# Mutations at the interface between an antibody Fv and an ArsR family regulator

A histidine, the second of an adjacent pair in a helical stretch, lay among the valines and charged side chains of the site examined here. The target was an ArsR family transcriptional regulator from Halobacteria, and the binder was an antibody Fv. No design was made or assayed; all structures and binding outcomes were predictions.

Target sequence: MTTDHHESDVGSSLDAMFDVLSHRYRRRILVEVYRRTDRRRRSAFRVEAFSTRDELPEACRVRLHHVHLPKLAAAGFITWDRERGVVDRGPRFREIEPAIRLLHDNREKLPDDWL

Starting design: VH: QVQLQESGPGLVKPSETLSLTCTVSGGSLSSIDLFVGWIRQPPGKGLEWIGSIYSLGITLYNPSLKSRVTISVDTSKNQFSLKMNSMTAADTAVYYCARIEWLYDESSTNGYVLVFAYWGQGTLVTVSS VL: QSALTQPPSVSGAPGQRVAISCTGSSADLENLEPFHWYQQLPRTAPKLLIYGKNNRPSGVPDRFSGSQSGTSASLVITGLQPEDEADYFCQSTDEDTLYSVFGTGTKVTVL

In silico complex, binder last:
Amino acid sequence: MTTDHHESDVGSSLDAMFDVLSHRYRRRILVEVYRRTDRRRRSAFRVEAFSTRDELPEACRVRLHHVHLPKLAAAGFITWDRERGVVDRGPRFREIEPAIRLLHDNREKLPDDWL
Amino acid sequence: QVQLQESGPGLVKPSETLSLTCTVSGGSLSSIDLFVGWIRQPPGKGLEWIGSIYSLGITLYNPSLKSRVTISVDTSKNQFSLKMNSMTAADTAVYYCARIEWLYDESSTNGYVLVFAYWGQGTLVTVSS
Amino acid sequence: QSALTQPPSVSGAPGQRVAISCTGSSADLENLEPFHWYQQLPRTAPKLLIYGKNNRPSGVPDRFSGSQSGTSASLVITGLQPEDEADYFCQSTDEDTLYSVFGTGTKVTVL
């Protein structure tokens, strides 16, 4: 294993955060994780509780399982237990948390469809 | 290296049920993530998506075929299955199973696009009296 | 569900440029993911050629390129070779339903 002298992975996450935030499903997942796990309760987010206005909930579940949850987990922002269907804060969640808080605290200034 | 191979009857009588399998070799369904779409091609014509099976056994079907198609998986046999009821001459086609992959594409709003990345060889099914 | 529309055939001499269009023109084809292209050589299964904006899987020559805008896409073959004679299909997926839809197919003939 080689060590990167520039530590670029640590300080260069802004583009990664915007990429993750560029889809409403990923924004909704991160907001739910932020809200549920910030209150000192064991209120892990259950994937089955994710809801949307989509006409085909099965297609939404497919995209969550194949695209959005893997993308968030690979970025380190969540952990995802596939067998139990639960999502929790990942090891790098504190890197994106300030952005989530900023958006949430200023949600009245955002377009109605930001989530 | 995981491979897909379709098998089933080459001839089906009208009104009968087609039953095809897609056998996985080179790996175990219990230890790998493998998802497939079923696609058919009538002779001299284009490709038609029949349906797909994803994680948790979620299945999606072409709406024009949904009433008579069932796709399933049997992990103990390393097989995916396609059943299609009420076959007619219009159902004569080469039937394929193809591996579904989600690949990065910068122009996609989801970030990833669904492709049929690797196809089996196909099996011809003829519907004839 | 409508198929994506492609010309039935295009032709060119070796070395020429050919282009194949793919269009989703019906109302049920209004919300599609980026398009993909498959090459089907005679009596073989289709093979992924181009996906999304202009991504080429390993082993696909750079004379194959793709472009897309709205509900339309184009596959371009420059420097046409005899081995490029095949059927070409576009494909996309509905953003909301995940239903996949293929094009009607285009036969490329090398003169």

Binder residues are marked HC (heavy chain) or LC (light chain) and numbered sequentially along each chain. In each trial, a script mutated the best design so far, termed the reference.

## Trial 1: HC S55N

HC Ser55, in CDR-H2, rested against target His66 and hydrogen-bonded to it through both side chain and backbone. Its mutation to asparagine was predicted to disfavor complex formation, and the starting design was retained. Asparagine still bonded to target His66 but leaned on His65 instead. Losing the backbone bond and close fit to His66 may have been costly in this setting.

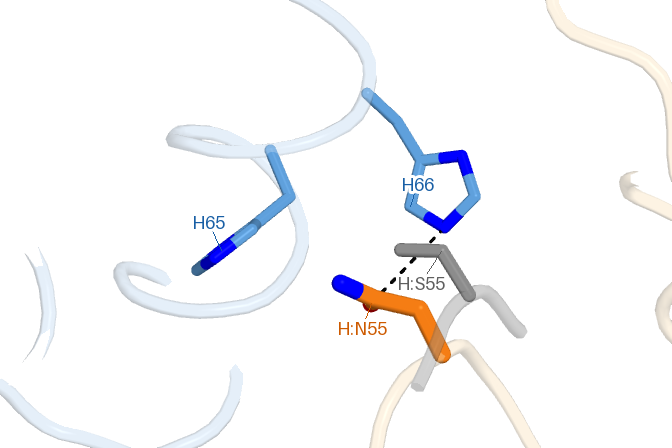
HC S55N beside target His65 and His66, with the old side chain in gray, the new one in orange and target residues in blue. The close-ups each come from a single predicted structure, whose polar contacts are dashed; a bond that most other predictions lack is treated as absent in the text.

## Trial 2: HC F35H

HC Phe35, in CDR-H1, also lay against target His66. The model suggested that histidine here greatly enhanced recognition of the target, and the variant became the reference. The new ring kept that contact while the pose shifted, giving HC Ile32 backbone hydrogen bonds to target His65 and Arg82. HC Leu56 eased away from target His65, and HC Trp102 lost its bond to target His66. The gain plausibly came from a reseating of CDR-H1 around a smaller, more polar residue.

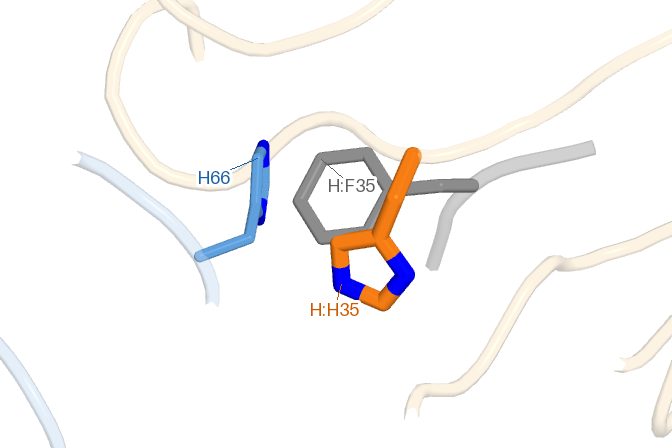
HC F35H beside target His66.

## Trial 3: LC D94N

LC Asp94, in CDR-L3, only grazed target Arg63. With asparagine in its place, predicted binding was on par with the reference, and the mutation was not kept. The amide was equally peripheral, suggesting that this charge contributed little.

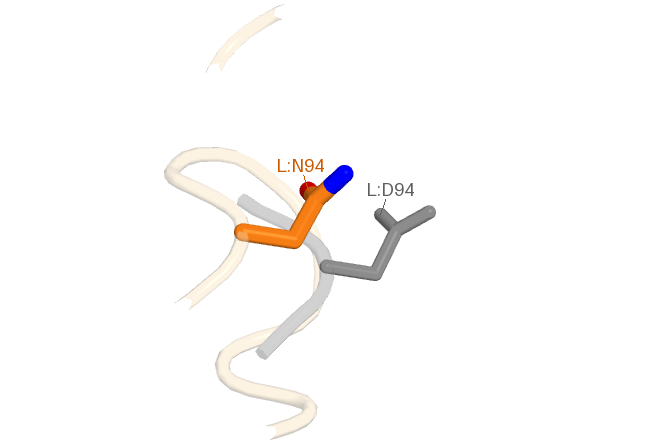
LC D94N, with no target residue near enough to be drawn.

## Trial 4: HC S55N

HC S55N was repeated on the design carrying HC His35, where the serine hydrogen-bonded to target His65 and His66. The computed outcome was no real change in binding, so the reference stood. Asparagine scarcely reached either histidine, but the pose moved, bringing HC Leu56 against target His65 and HC Leu60 against target Ala59, while HC Asn110 bonded to target Arg26. These gains may have offset the lost bonds.

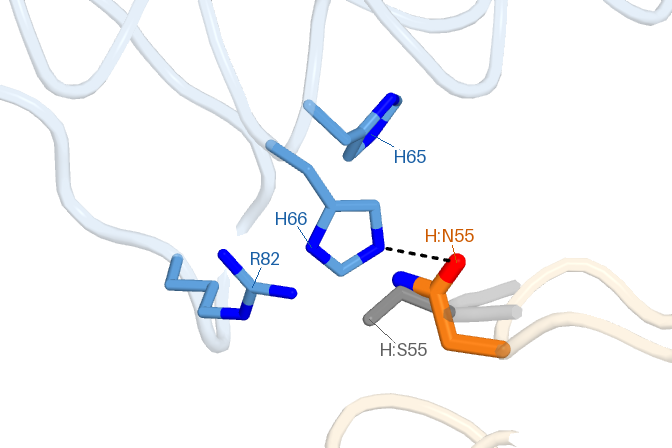
HC S55N with target His65, His66 and Arg82.

## Trial 5: HC L56R

HC Leu56, in CDR-H2, made only glancing contact with target His65. The arginine variant was compared with the reference, judged worse in predicted binding and discarded. Arginine lay against target His65 and bonded to the backbone of Arg82, but HC Ile32 and HC Leu34 lost their backbone bonds to the histidine pair. The new contacts apparently did not repay this disturbance of CDR-H1.

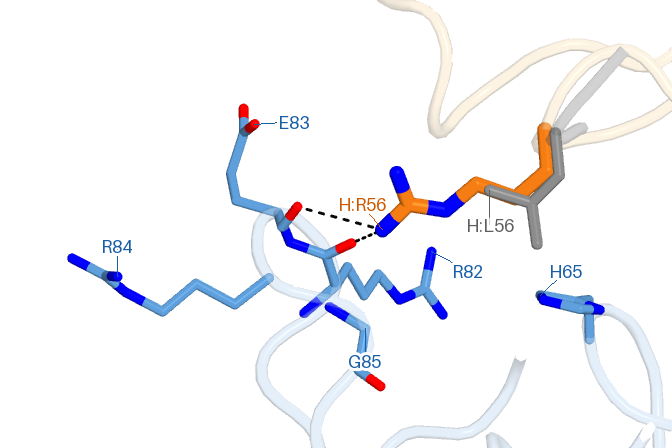
HC L56R with target His65, Arg82, Glu83, Arg84 and Gly85.

## Trial 6: LC D96K

LC Asp96, in CDR-L3, brushed target Ala59. Reversing its charge with lysine was expected to leave complex formation unaffected, and aspartate was retained. The lysine met target Glu55 and formed a main-chain hydrogen bond with target Leu56. Losses elsewhere, including the salt bridge from HC Asp33 to target Arg82, may have cancelled any benefit.

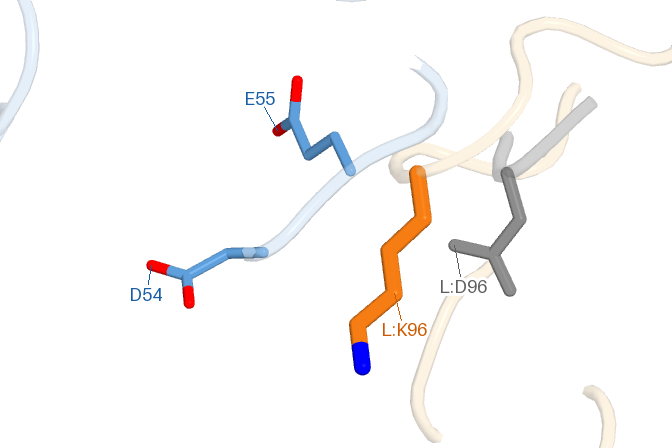
LC D96K with target Asp54 and Glu55.

## Trial 7: HC D33P and LC E95D

Proline replaced HC Asp33, the CDR-H1 salt-bridge partner of target Arg82, and aspartate replaced LC Glu95, whose backbone bonded to target Arg63 from CDR-L3. Modelling suggested that the pair hindered recognition, and neither was kept. LC Asp95 added a salt bridge to target Arg63, but HC Pro33 found no lasting contact, and in the shifted pose HC Ile32 lost its bonds to target His65 and Arg82. Disruption of CDR-H1 was the likelier cause, although the mutations were not separated.

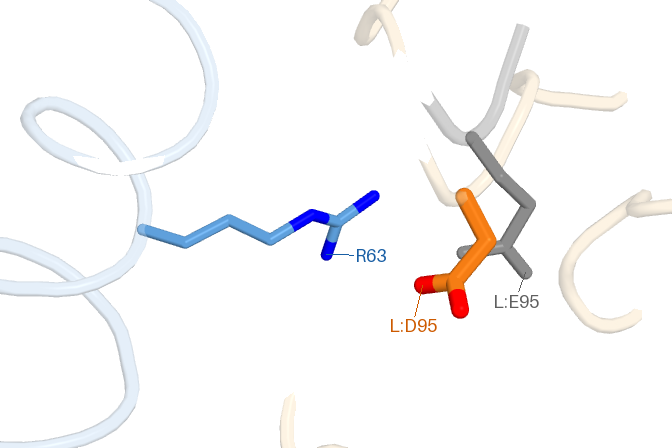
LC E95D beside target Arg63.

## Trial 8: LC D96I

LC Asp96, at the fringe of the interface by target Ala59, was changed to isoleucine. Predicted affinity was about level with the reference, which stayed in place. Isoleucine likewise only skimmed that alanine, so its hydrophobic surface probably found little to bury against.

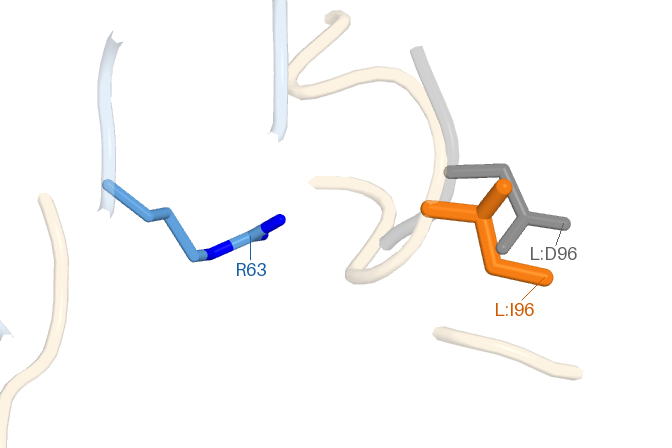
LC D96I with target Arg63.

## Trial 9: HC H35S and HC L56R

HC His35, which sat against target His66, became serine, while HC Leu56, just within reach of target His65, became arginine. The predicted outcome was a gain in binding, and both mutations entered the reference. HC Ser35 hydrogen-bonded to target His66, HC Trp102 regained its bond to that ring, and HC Asp33 gained one to target His65, although HC Ser55 lost its bonds to target His66. This time the arginine lay loosely by target Glu48 and Gly85. Since HC L56R alone had been unfavorable, the serine probably supplied the benefit or made the arginine acceptable, its small hydroxyl side chain offering the imidazole both room and a polar partner.

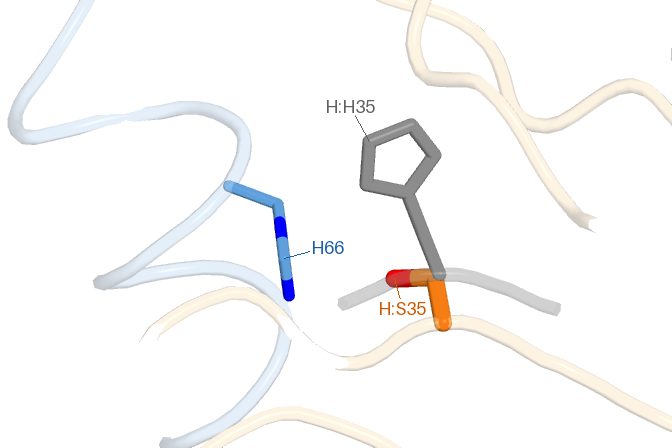
HC H35S beside target His66.

## Trial 10: HC L60F and HC G111D

Phenylalanine replaced HC Leu60, which contacted target Ala59 from CDR-H2, and aspartate replaced HC Gly111, which grazed target Lys71 from CDR-H3. Modelled binding was judged worse than that of the reference, and the pair was dropped. The ring spread over target Glu58, Ala59 and Val62, while the aspartate formed salt bridges with target Arg26 and Lys71 but approached Asp19. That repulsion, or the loss of contacts from HC Trp102 and LC Leu98, may have outweighed the additions.

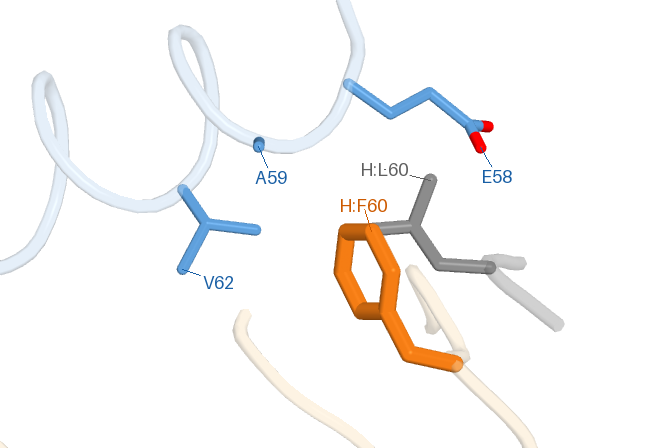
HC L60F with target Glu58, Ala59 and Val62.

## Trial 11: HC S55N and HC T109R

HC Ser55, by now simply resting on target His65, became asparagine, and HC Thr109, a CDR-H3 residue loosely adjoining target Asp19, Ser22, Arg26 and Lys71, became arginine. Together they were predicted to favor complex formation, and both were carried forward. Asparagine kept the serine's contact, arginine remained peripheral, and LC Glu95 settled against target Arg63. The contacts did not clearly explain the gain, and neither mutation could be credited alone.

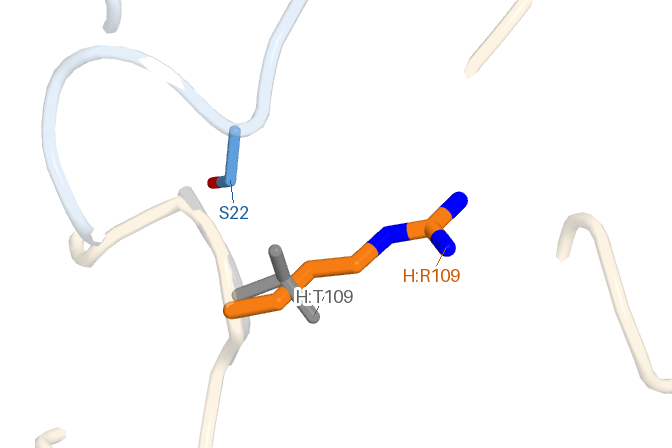
HC T109R with target Ser22.

## Trial 12: HC N55T and HC I58D

Threonine replaced HC Asn55, which lay on target His65, and aspartate replaced HC Ile58, which spanned target Glu58, Arg61 and Val62 from CDR-H2. The model indicated poorer recognition, so the reference was unchanged. Aspartate kept those neighbors and formed a salt bridge with target Arg61, but threonine hardly met the histidine pair, and HC Ile32, Asp33 and Ser35 lost hydrogen bonds to it. Either this loosening or a carboxylate beside target Glu58 and Val62 could have been responsible.

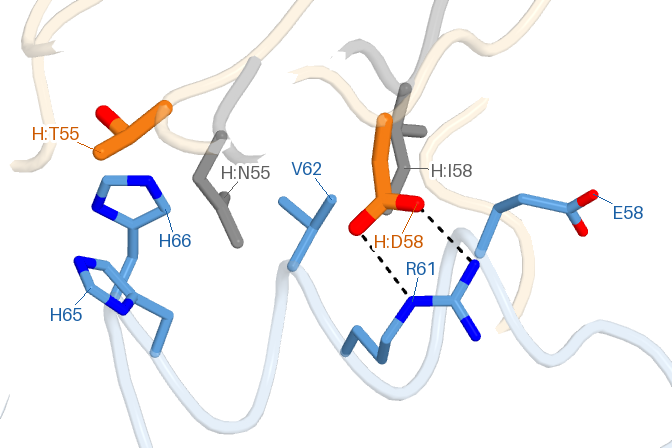
HC I58D and HC N55T with target Glu58, Arg61, Val62, His65 and His66.

## Trial 13: HC S35D and HC Y112V

HC Ser35, hydrogen-bonded to target His66, became aspartate, and HC Tyr112, which covered target Val67, Pro70 and Lys71 from CDR-H3, became valine. The variant was predicted to bind more loosely than the reference and was set aside. Aspartate preserved the hydrogen bond, but valine reached only target Val67. Despite some gains elsewhere, HC Arg56 lost a salt bridge to target Glu48, and HC Asn110 its bond to target Arg26. Removal of the broad aromatic surface was a plausible cause, though the added charge may also have mattered.

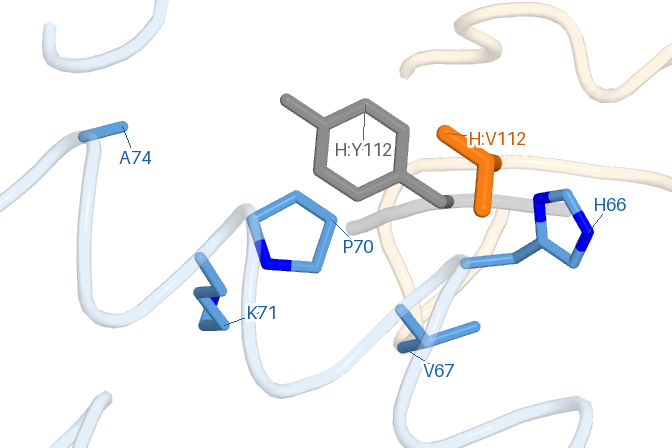
HC Y112V with target His66, Val67, Pro70, Lys71 and Ala74.

## Trial 14: HC T59E

HC Thr59, in CDR-H2, had only marginal contact with target Glu58. The modelled result of introducing glutamate was essentially unchanged binding, and threonine was retained. The new side chain stayed equally remote, which presumably limited repulsion between the acids.

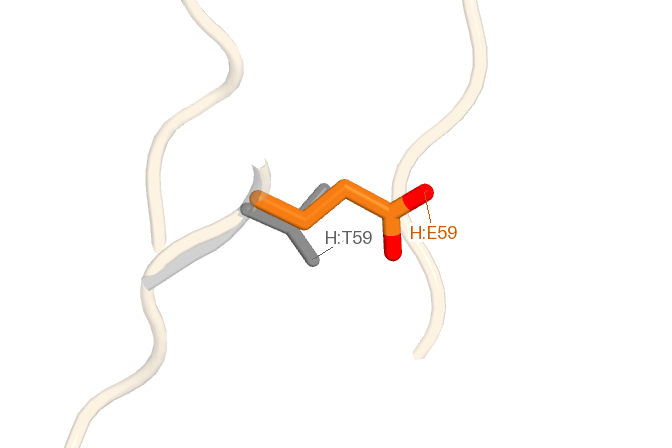
HC T59E, with no target residue close enough to appear.

## Trial 15: HC N55I and LC D96V

Isoleucine replaced HC Asn55, which lay against target His65, and valine replaced LC Asp96, which brushed target Ala59. Predicted binding was judged equivalent to that of the reference, and neither was adopted. Isoleucine maintained the histidine contact, while valine only skirted target Leu56, Ala59 and Arg63. Neither position appeared to require a polar side chain in this background.

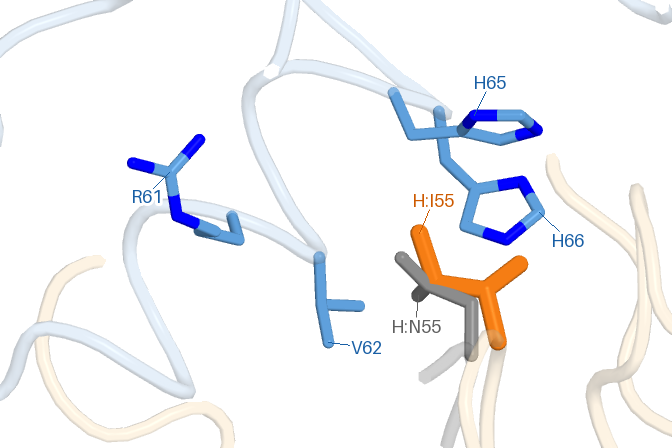
HC N55I with target Arg61, Val62, His65 and His66.

## The final design and the preferences of the site

The best design was that of trial 11, which differed from the start by HC F35S, S55N, L56R and T109R. It was predicted to bind far better than the starting design, and its interface was modelled with confidence.

Final design: VH: QVQLQESGPGLVKPSETLSLTCTVSGGSLSSIDLSVGWIRQPPGKGLEWIGSIYNRGITLYNPSLKSRVTISVDTSKNQFSLKMNSMTAADTAVYYCARIEWLYDESSRNGYVLVFAYWGQGTLVTVSS VL: QSALTQPPSVSGAPGQRVAISCTGSSADLENLEPFHWYQQLPRTAPKLLIYGKNNRPSGVPDRFSGSQSGTSASLVITGLQPEDEADYFCQSTDEDTLYSVFGTGTKVTVL

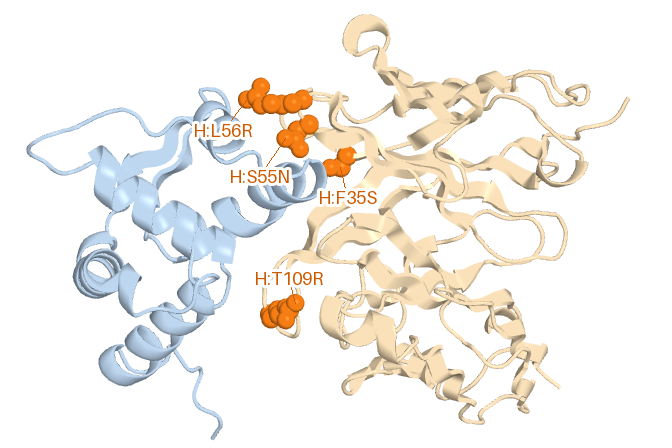
The whole final complex, with the target in pale blue, the binder in pale orange and side chains that differ from the start as orange spheres.

The predictions favored a binder organized around target His65 and His66. The clearest preference was for an uncharged polar residue smaller than phenylalanine at HC position 35, ultimately a serine that shared target His66 with HC Trp102. Nearby, the HC Ile32 backbone and HC Asp33 bonded to target His65, and the aspartate also paired with target Arg82.

Around this center, the favored design placed aliphatic side chains (HC Ile58, HC Leu60 and LC Leu98) along the target helix from Glu58 to Arg63, and aromatic ones (HC Tyr54, Trp102 and Tyr112) over target Val62, Val67 and Pro70. At the rim, HC Arg56, HC Asn110 and LC Glu33 met target Glu48, Arg26 and Arg63, respectively. HC Asn55, Arg56 and Arg109 were adopted only within paired mutations, whereas the substitutions tried at HC position 59 and LC positions 94 and 96 made little predicted difference.

The predictions argued against proline at HC position 33, an acid at HC position 58 or 111, a bulkier residue at HC position 60 and a smaller one at HC position 112, although each was tested only alongside another mutation. Above all, new salt bridges did not rescue variants that gave up hydrogen bonds to the target's histidine pair.